The binder covered one face of a cupin type-2 domain-containing protein, a surface of largely nonpolar β-strands bordered by a short N-terminal helix and by loops and strand ends carrying acidic residues. All structures and binding effects described here were computed, and none was tested experimentally.

Target sequence: MRDFPEFMKSSLNRISSKEQNTKDIEGYFYNGADGSQMAFWTCHSDRISKKHTHEFVEYMVCVSGQYTVIMNDKEYVLNPGDEILIPKGTEQWGKCIAGTRTIHAFGGKRIHGESES

Starting binder, 92 residues: QNLDYLSPEERREYDRFSAIGFGPERRPLRPLEDLLDQLFRALVRMARQAARLRLENNGIEPTPENIREAARRIVRRARRRIRRIKRRLRRQ

Structure prediction before any mutation:
């Protein structure tokens, strides 16, 4: 089984489709006491994100598929088991293939909405 | 889940944080430092699957021993990064 285990996929922590700009991304988030967050994402189709910048650090690990981070005019290809630290204030965007799963920790609030109804 | 690729120290770290779940009824999460420990725990649960996929992508037969070794390397790399991040956080 290549999916995240069921204990990581609480329906009460599901990221809403509105916040993910598509139904093809399945995500779950968990809040830290200091405003930090953790998230798990599955991309069910090939995706390209929009350029964005976080005012907090991001650490991510790819555990299936392939996620490419573009930042500082370079591409960083993450295959399963690869990881990356994205510093605060870094302009980035990304692309992934269908079946890509990633685990993230954010030093601030990345997901602003409520769980999907 | 078979965790035989973990060192005794890594296993103690995993066990220490296993009671911190991902559900809405869990104890309040601590700051980012503790979320990084939860990320480590999540990665440990995915490491053998990620190892198998990495081996297949590289054309290497995913024997039990090859998977164990690849999973060990994945976990140790992430652990090193997390420790480095934690040191930087404590300097603030």
């Amino acid at each position: 089984m290549r999916d995240f285990p069921e204990f990581m996929k609480s329906s009460l922590n599901r990221i809403s489709s509105k916040e993910q700009n598509t139904k093809d991304i399945e995500g779950y988030f968990y809040n830290g006491a200091d405003g930090s967050q953790m998230a798990f994402w599955t991309c069910h189709s090939d995706r390209i994100s929009k350029k964005h910048t976080h005012e907090f650090v991001e650490y991510m690990v790819c555990v299936s598929g392939q996620y490419t981070v573009i930042m500082n005019d370079k591409e960083y290809v993450l295959n399963p088991g690869d990881e990356i630290l994205i510093p605060k204030g870094t302009e980035q965007w990304g692309k992934c293939i269908a079946g890509t799963r990633t685990i993230h920790a954010f030093g601030g609030k990345r997901i602003h909405g409520e769980s999907e109804s | 889940q078979n965790l035989d690729y973990l060192s005794p120290e890594e296993r103690r770290e995993y066990d220490r944080f296993s009671a911190i779940g991902f559900g809405p009824e869990r104890r309040p999460l601590r700051p980012l430092e503790d979320l990084l420990d939860q990320l480590f725990r999540a990665l440990v649960r995915m490491a053998r699957q990620a190892a198998r996929l990495r081996l297949e992508n590289n054309g290497i037969e995913p024997t039990p021993e090859n998977i164990r070794e690849a999973a060990r390397r994945i976990v140790r790399r992430a652990r090193r990064r997390i420790r480095r991040i934690k040191r930087r956080l404590r300097r603030q």

The minibinder laid its second helix across the strands, with its first and third helices on either side. Each variant was made from, and compared with, the current lead, initially the starting design.

## A50→M

For the A50→M variant, the predicted strength of binding fell sharply. A50, in the second helix, had rested against target V63 and P80. The variant could not be placed reliably on the target, which suggested that this site had too little room for methionine.

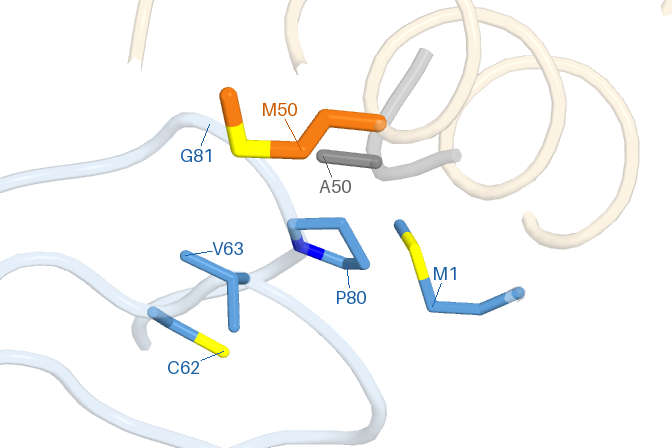
A50→M near target V63, P80 and G81, with the old side chain gray, the new one orange and target residues blue. The close-ups each come from a single predicted structure, whose polar contacts are dashed; some don't hold up in repeat predictions, and the text doesn't count them.

## I85→W

If tested, I85→W was expected to come out far behind the current lead. In the third helix, I85 had lain against target Y59 and L85. No dependable bound structure emerged with tryptophan, perhaps because its rigid double ring was too bulky for this patch.

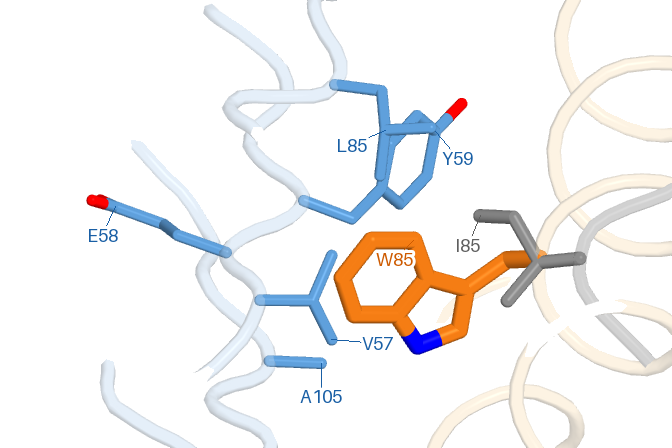
I85→W, laid onto the earlier design's pose, near target V57, Y59 and L85.

## L32→E

L32→E rendered the binder less potent in the predictions. At the start of the second helix, L32 had touched target S36 and G107 and formed a backbone hydrogen bond to target D34. Glutamate kept no stable contact, and neighboring binder P31 also lost D34. A negative charge was probably ill suited to a site beside an aspartate.

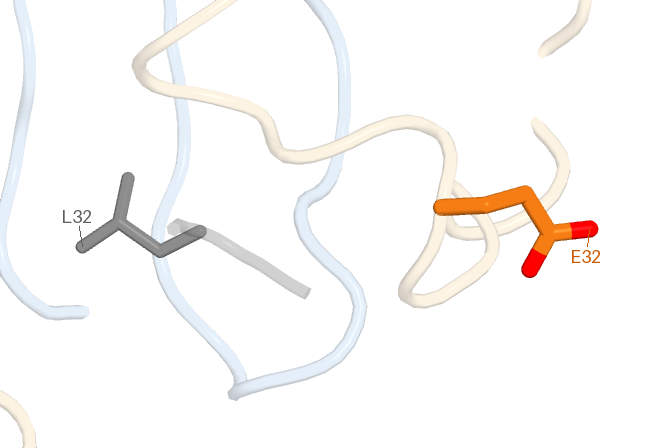
L32→E, with the old binder laid onto the new pose and no target residue close enough to be drawn.

## L39→V

Predicted affinity for the L39→V variant dropped steeply. From the second helix, L39 had reached target M38, Y59, I103, H104 and A105. Valine retained all but H104, while binder F22 lost target F7, M8 and M38. The shorter, β-branched side chain may have filled this hydrophobic center poorly and altered the seating of the first helix.

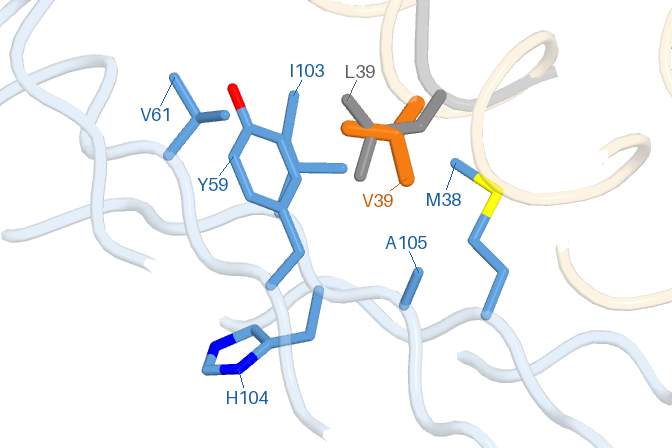
L39→V among target M38, Y59, I103, H104 and A105.

## Q38→M

With Q38→M, modeled binding moved upward. The glutamine, in the second helix, had only grazed target M38, whereas methionine settled against target Y30, plausibly because a flexible nonpolar chain suited the aromatic ring. Binder L36 gained target A105 and binder R45 gained target P5, although contacts with target F40 were lost. This variant became the current lead.

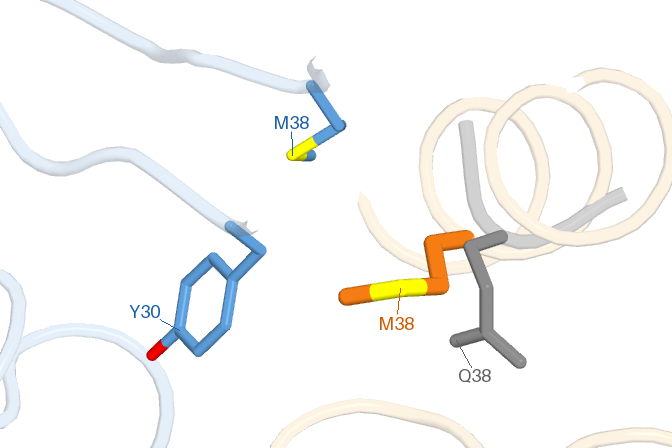
Q38→M beside target Y30 and M38.

## R81→N

For the R81→N variant, computed binding strength shrank greatly. R81, in the third helix, had leaned on target Y59 and L85 and formed a salt bridge with target E83. Asparagine touched and hydrogen-bonded to E83 but gave up the other partners. The position appeared to need length, positive charge or both.

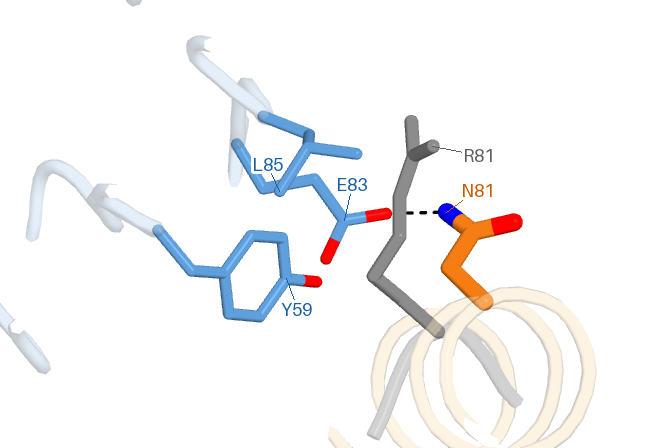
R81→N beside target Y59, E83 and L85.

## S18→Y + R41→V

S18→Y + R41→V was expected to finish ahead of the current lead. Neither S18 in the first helix nor R41 in the second had made lasting contact, but both new side chains met target F7, probably enclosing its ring in more nonpolar surroundings. Binder F22 lost target M38, and binder R81 lost target L85. The contributions of the replacements could not be separated, and both were carried forward.

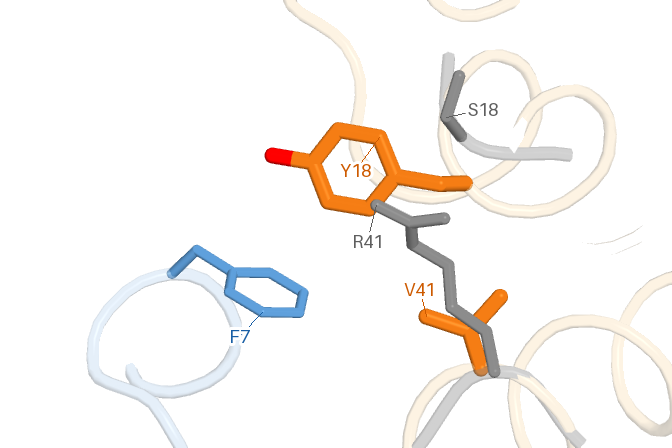
S18→Y + R41→V around target F7.

## P31→S

P31→S made the binder more potent, as modeled. In the loop before the second helix, proline and serine alike only brushed target D34 and S36, so their own contacts did not explain the gain. Nearby, binder R30 added a backbone hydrogen bond with target D34, and binder L32 reached target A105. Binder L35 left target N31 and G32 and took over target Y30 from binder M38. Removing the proline ring may have let the loop settle differently. The replacement was kept.

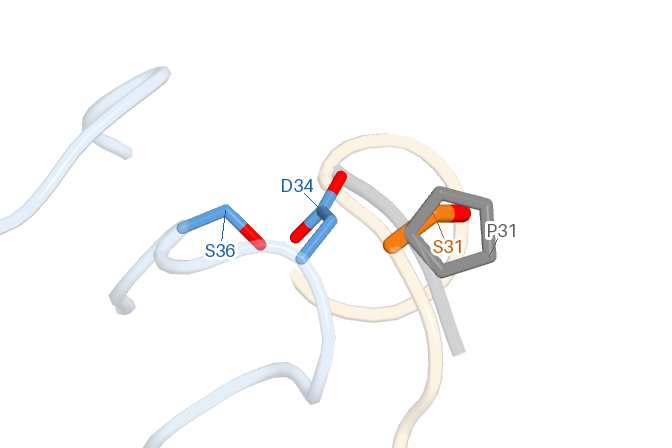
P31→S near target D34 and S36.

## L35→A

Predicted affinity for the L35→A variant stayed about the same. L35, early in the second helix, had covered target Y30, S36, Q37 and M38, of which alanine kept only M38. A new backbone hydrogen bond from binder S31 to target S36 accompanied the loss of one from binder R30 to target A33. Leucine's broad contact seemed dispensable, and the lead was unchanged.

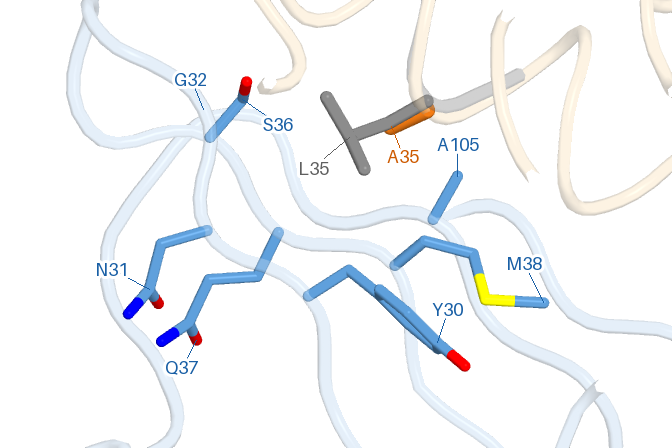
L35→A near target Y30, S36, Q37 and M38.

## S31→N + A78→M

S31→N + A78→M shifted computed binding in neither direction. Asparagine, like serine, stayed at the margin of the interface. In the third helix, A78 had scarcely reached target Y59, whereas methionine contacted target V61, G81 and E83. Any benefit may have been offset, since binder L32 lost its hydrogen bond to target D34 and binder R77 its packing against target E83. Neither replacement was retained.

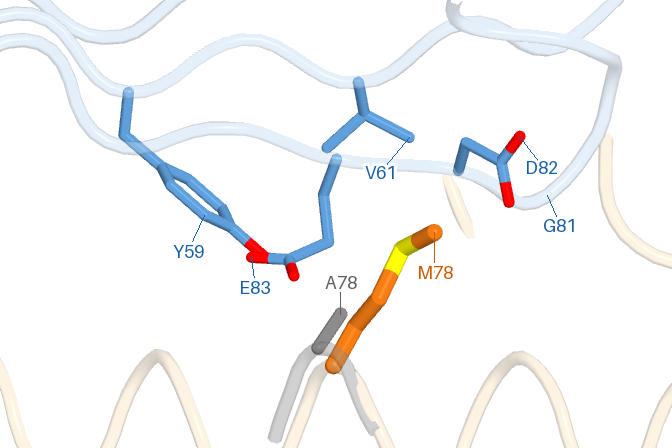
A78→M near target Y59, V61, G81 and E83.

## A50→R

For the A50→R variant, modeled binding strength declined severely. Arginine only skimmed target V63 and P80, where alanine had sat closely. Farther along the interface, binder L36 lost target Y59 and A105, and binder L32 lost target G107. As with methionine, a long side chain probably kept the helix from seating properly.

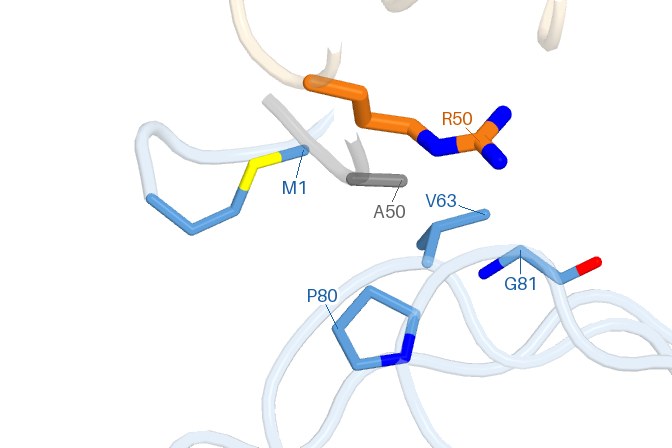
A50→R near target M1, V63, P80 and G81.

## L35→Q

In a test, L35→Q was expected to come out level with the current lead. Glutamine preserved leucine's packing against target S36, Q37 and M38 and hydrogen-bonded to the backbone of target Y30, S36 and M38. These bonds may only have repaid the cost of removing an amide from water. Leucine was retained.

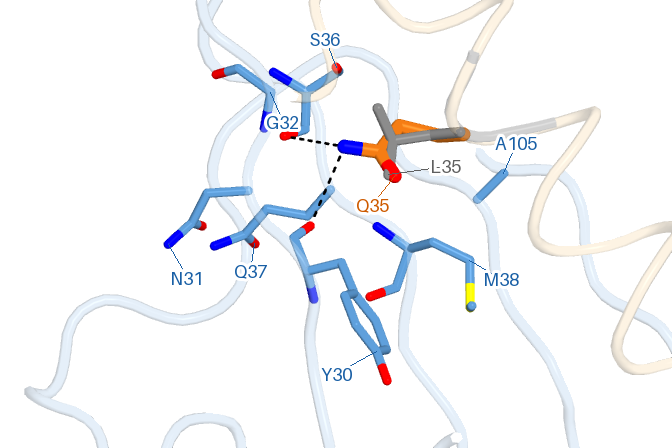
L35→Q beside target Y30, S36, Q37 and M38.

## A50→L + R81→K

A50→L + R81→K left the binder less potent by prediction. Leucine still touched target V63 and P80, and lysine preserved both the contact with target Y59 and the salt bridge to target E83. Elsewhere, binder L36 lost target Y59, and binder L39 lost target H104 and A105, despite some gains along the same helix. Crowding at position 50 would agree with the earlier variants, but a cost from lysine could not be excluded.

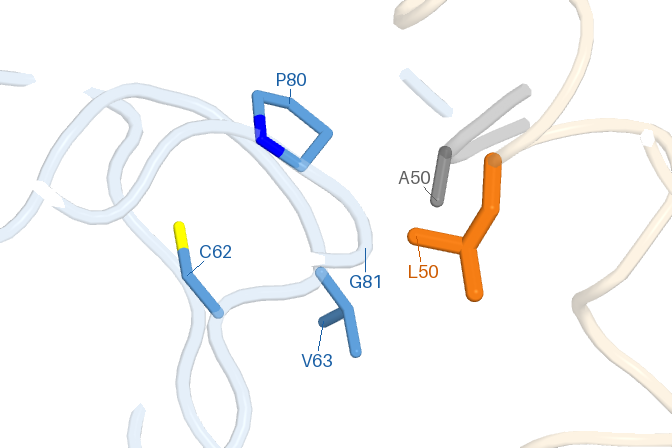
A50→L near target V63, P80 and G81.

## L35→P

Predicted affinity for the L35→P variant was essentially unchanged. Proline held target S36, Q37 and M38, while the contact with target Y30 passed to binder M38. Proline usually disrupts helices but is often accepted near their beginning, which may have applied here. The lead stayed as it was.

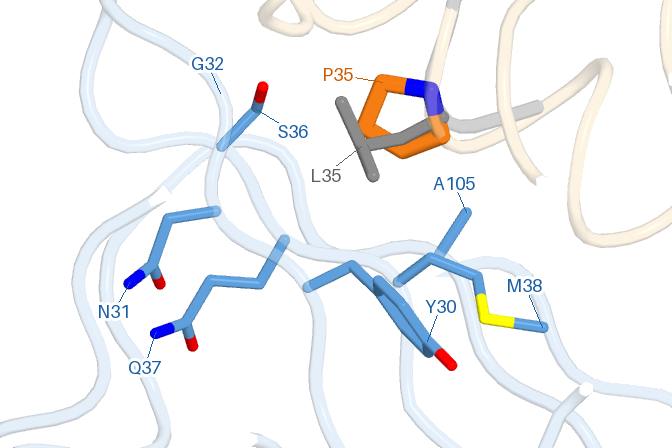
L35→P near target Y30, S36, Q37 and M38.

## S31→G + M46→L

Modeled binding showed no clear movement with S31→G + M46→L. Glycine remained as peripheral as serine. In the second helix, leucine kept methionine's contacts with target F4 and V63 and exchanged target D3 for R2, suggesting that either nonpolar chain could serve. Binder L32 lost its hydrogen bond to target D34. The pair was not adopted.

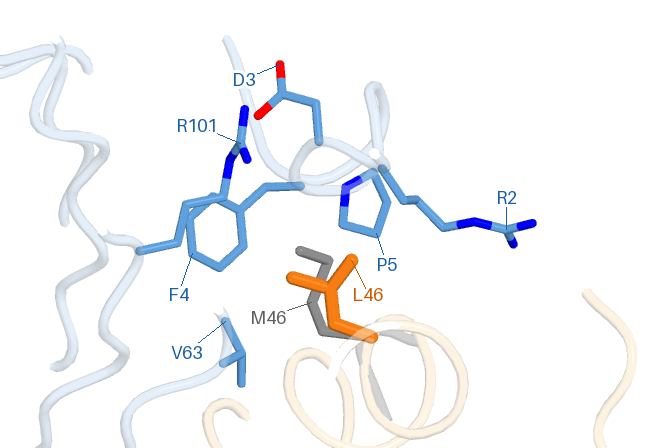
M46→L among target R2, D3, F4 and V63.

## L32→I

For the L32→I variant, the computed strength of binding persisted. Isoleucine retained target S36, A105 and G107 and added F106, keeping the backbone hydrogen bond to S36 but not that to D34. Set beside the glutamate result, this implied that nonpolar character mattered more than exact shape. The lead kept leucine.

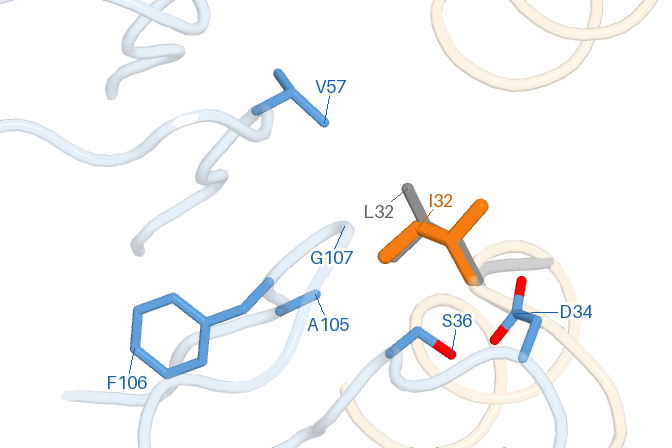
L32→I near target S36, A105, F106 and G107.

## L36→F

L36→F was predicted to draw level with the current lead. In the second helix, phenylalanine lay against target Y59 and A105 just as leucine had, while binder L32 lost A105 and binder I85 lost Y59. The larger ring seemed to fit at its neighbors' expense and was not carried forward.

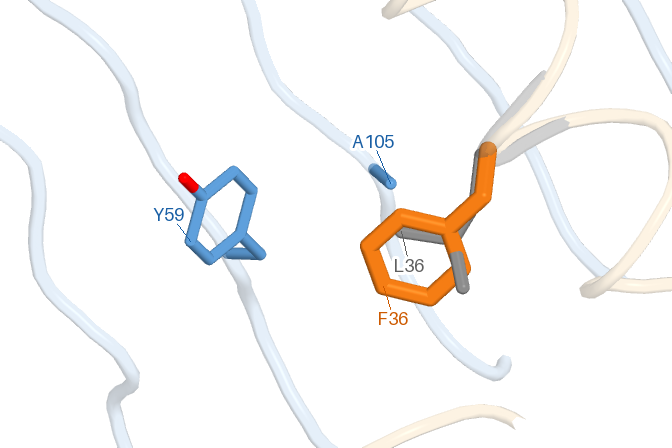
L36→F beside target Y59 and A105.

## I85→V

I85→V rendered the modeled binder neither more nor less potent. Valine kept target L85 but no longer reached target Y59. This position apparently tolerated a small loss of volume far better than the bulk of tryptophan. Isoleucine remained in the lead.

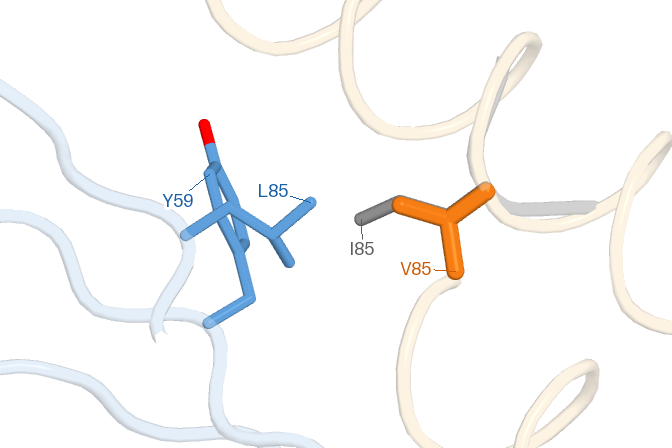
I85→V beside target Y59 and L85.

## The final design and the target's preferences

The best design carried S18→Y + P31→S + Q38→M + R41→V. It was predicted to bind far more strongly than the starting design, and its interface was modeled with confidence.

Final sequence: QNLDYLSPEERREYDRFYAIGFGPERRPLRSLEDLLDMLFVALVRMARQAARLRLENNGIEPTPENIREAARRIVRRARRRIRRIKRRLRRQ

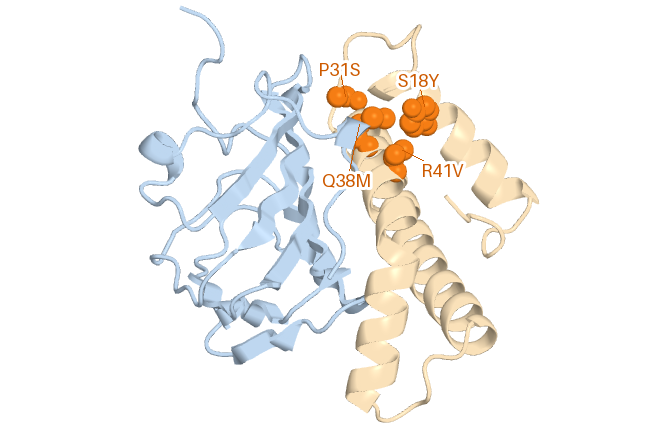
The final complex, with the target pale blue, the binder pale orange and side chains that differ from the start as orange spheres.

The predictions favored a nonpolar second helix seated closely on the target's strands. Its most sensitive positions called for leucine at 39, against target Y59 and I103 to A105, alanine at 50, against target V63 and P80, and leucine or isoleucine at 32. In the third helix, they favored a long, positive side chain at 81 to pair with target E83, with arginine the best supported, and a modest aliphatic one at 85.

Predicted gains came from methionine at binder position 38, from tyrosine at 18 together with valine at 41 around target F7, and from serine in place of proline at 31, in a loop that bonded to the backbone of target A33 and D34. Binder position 35 accepted very different residues, and 36 and 46 each accepted another nonpolar one. The changes to avoid were larger residues at 50, tryptophan at 85, glutamate at 32, and shortening to valine at 39 or asparagine at 81.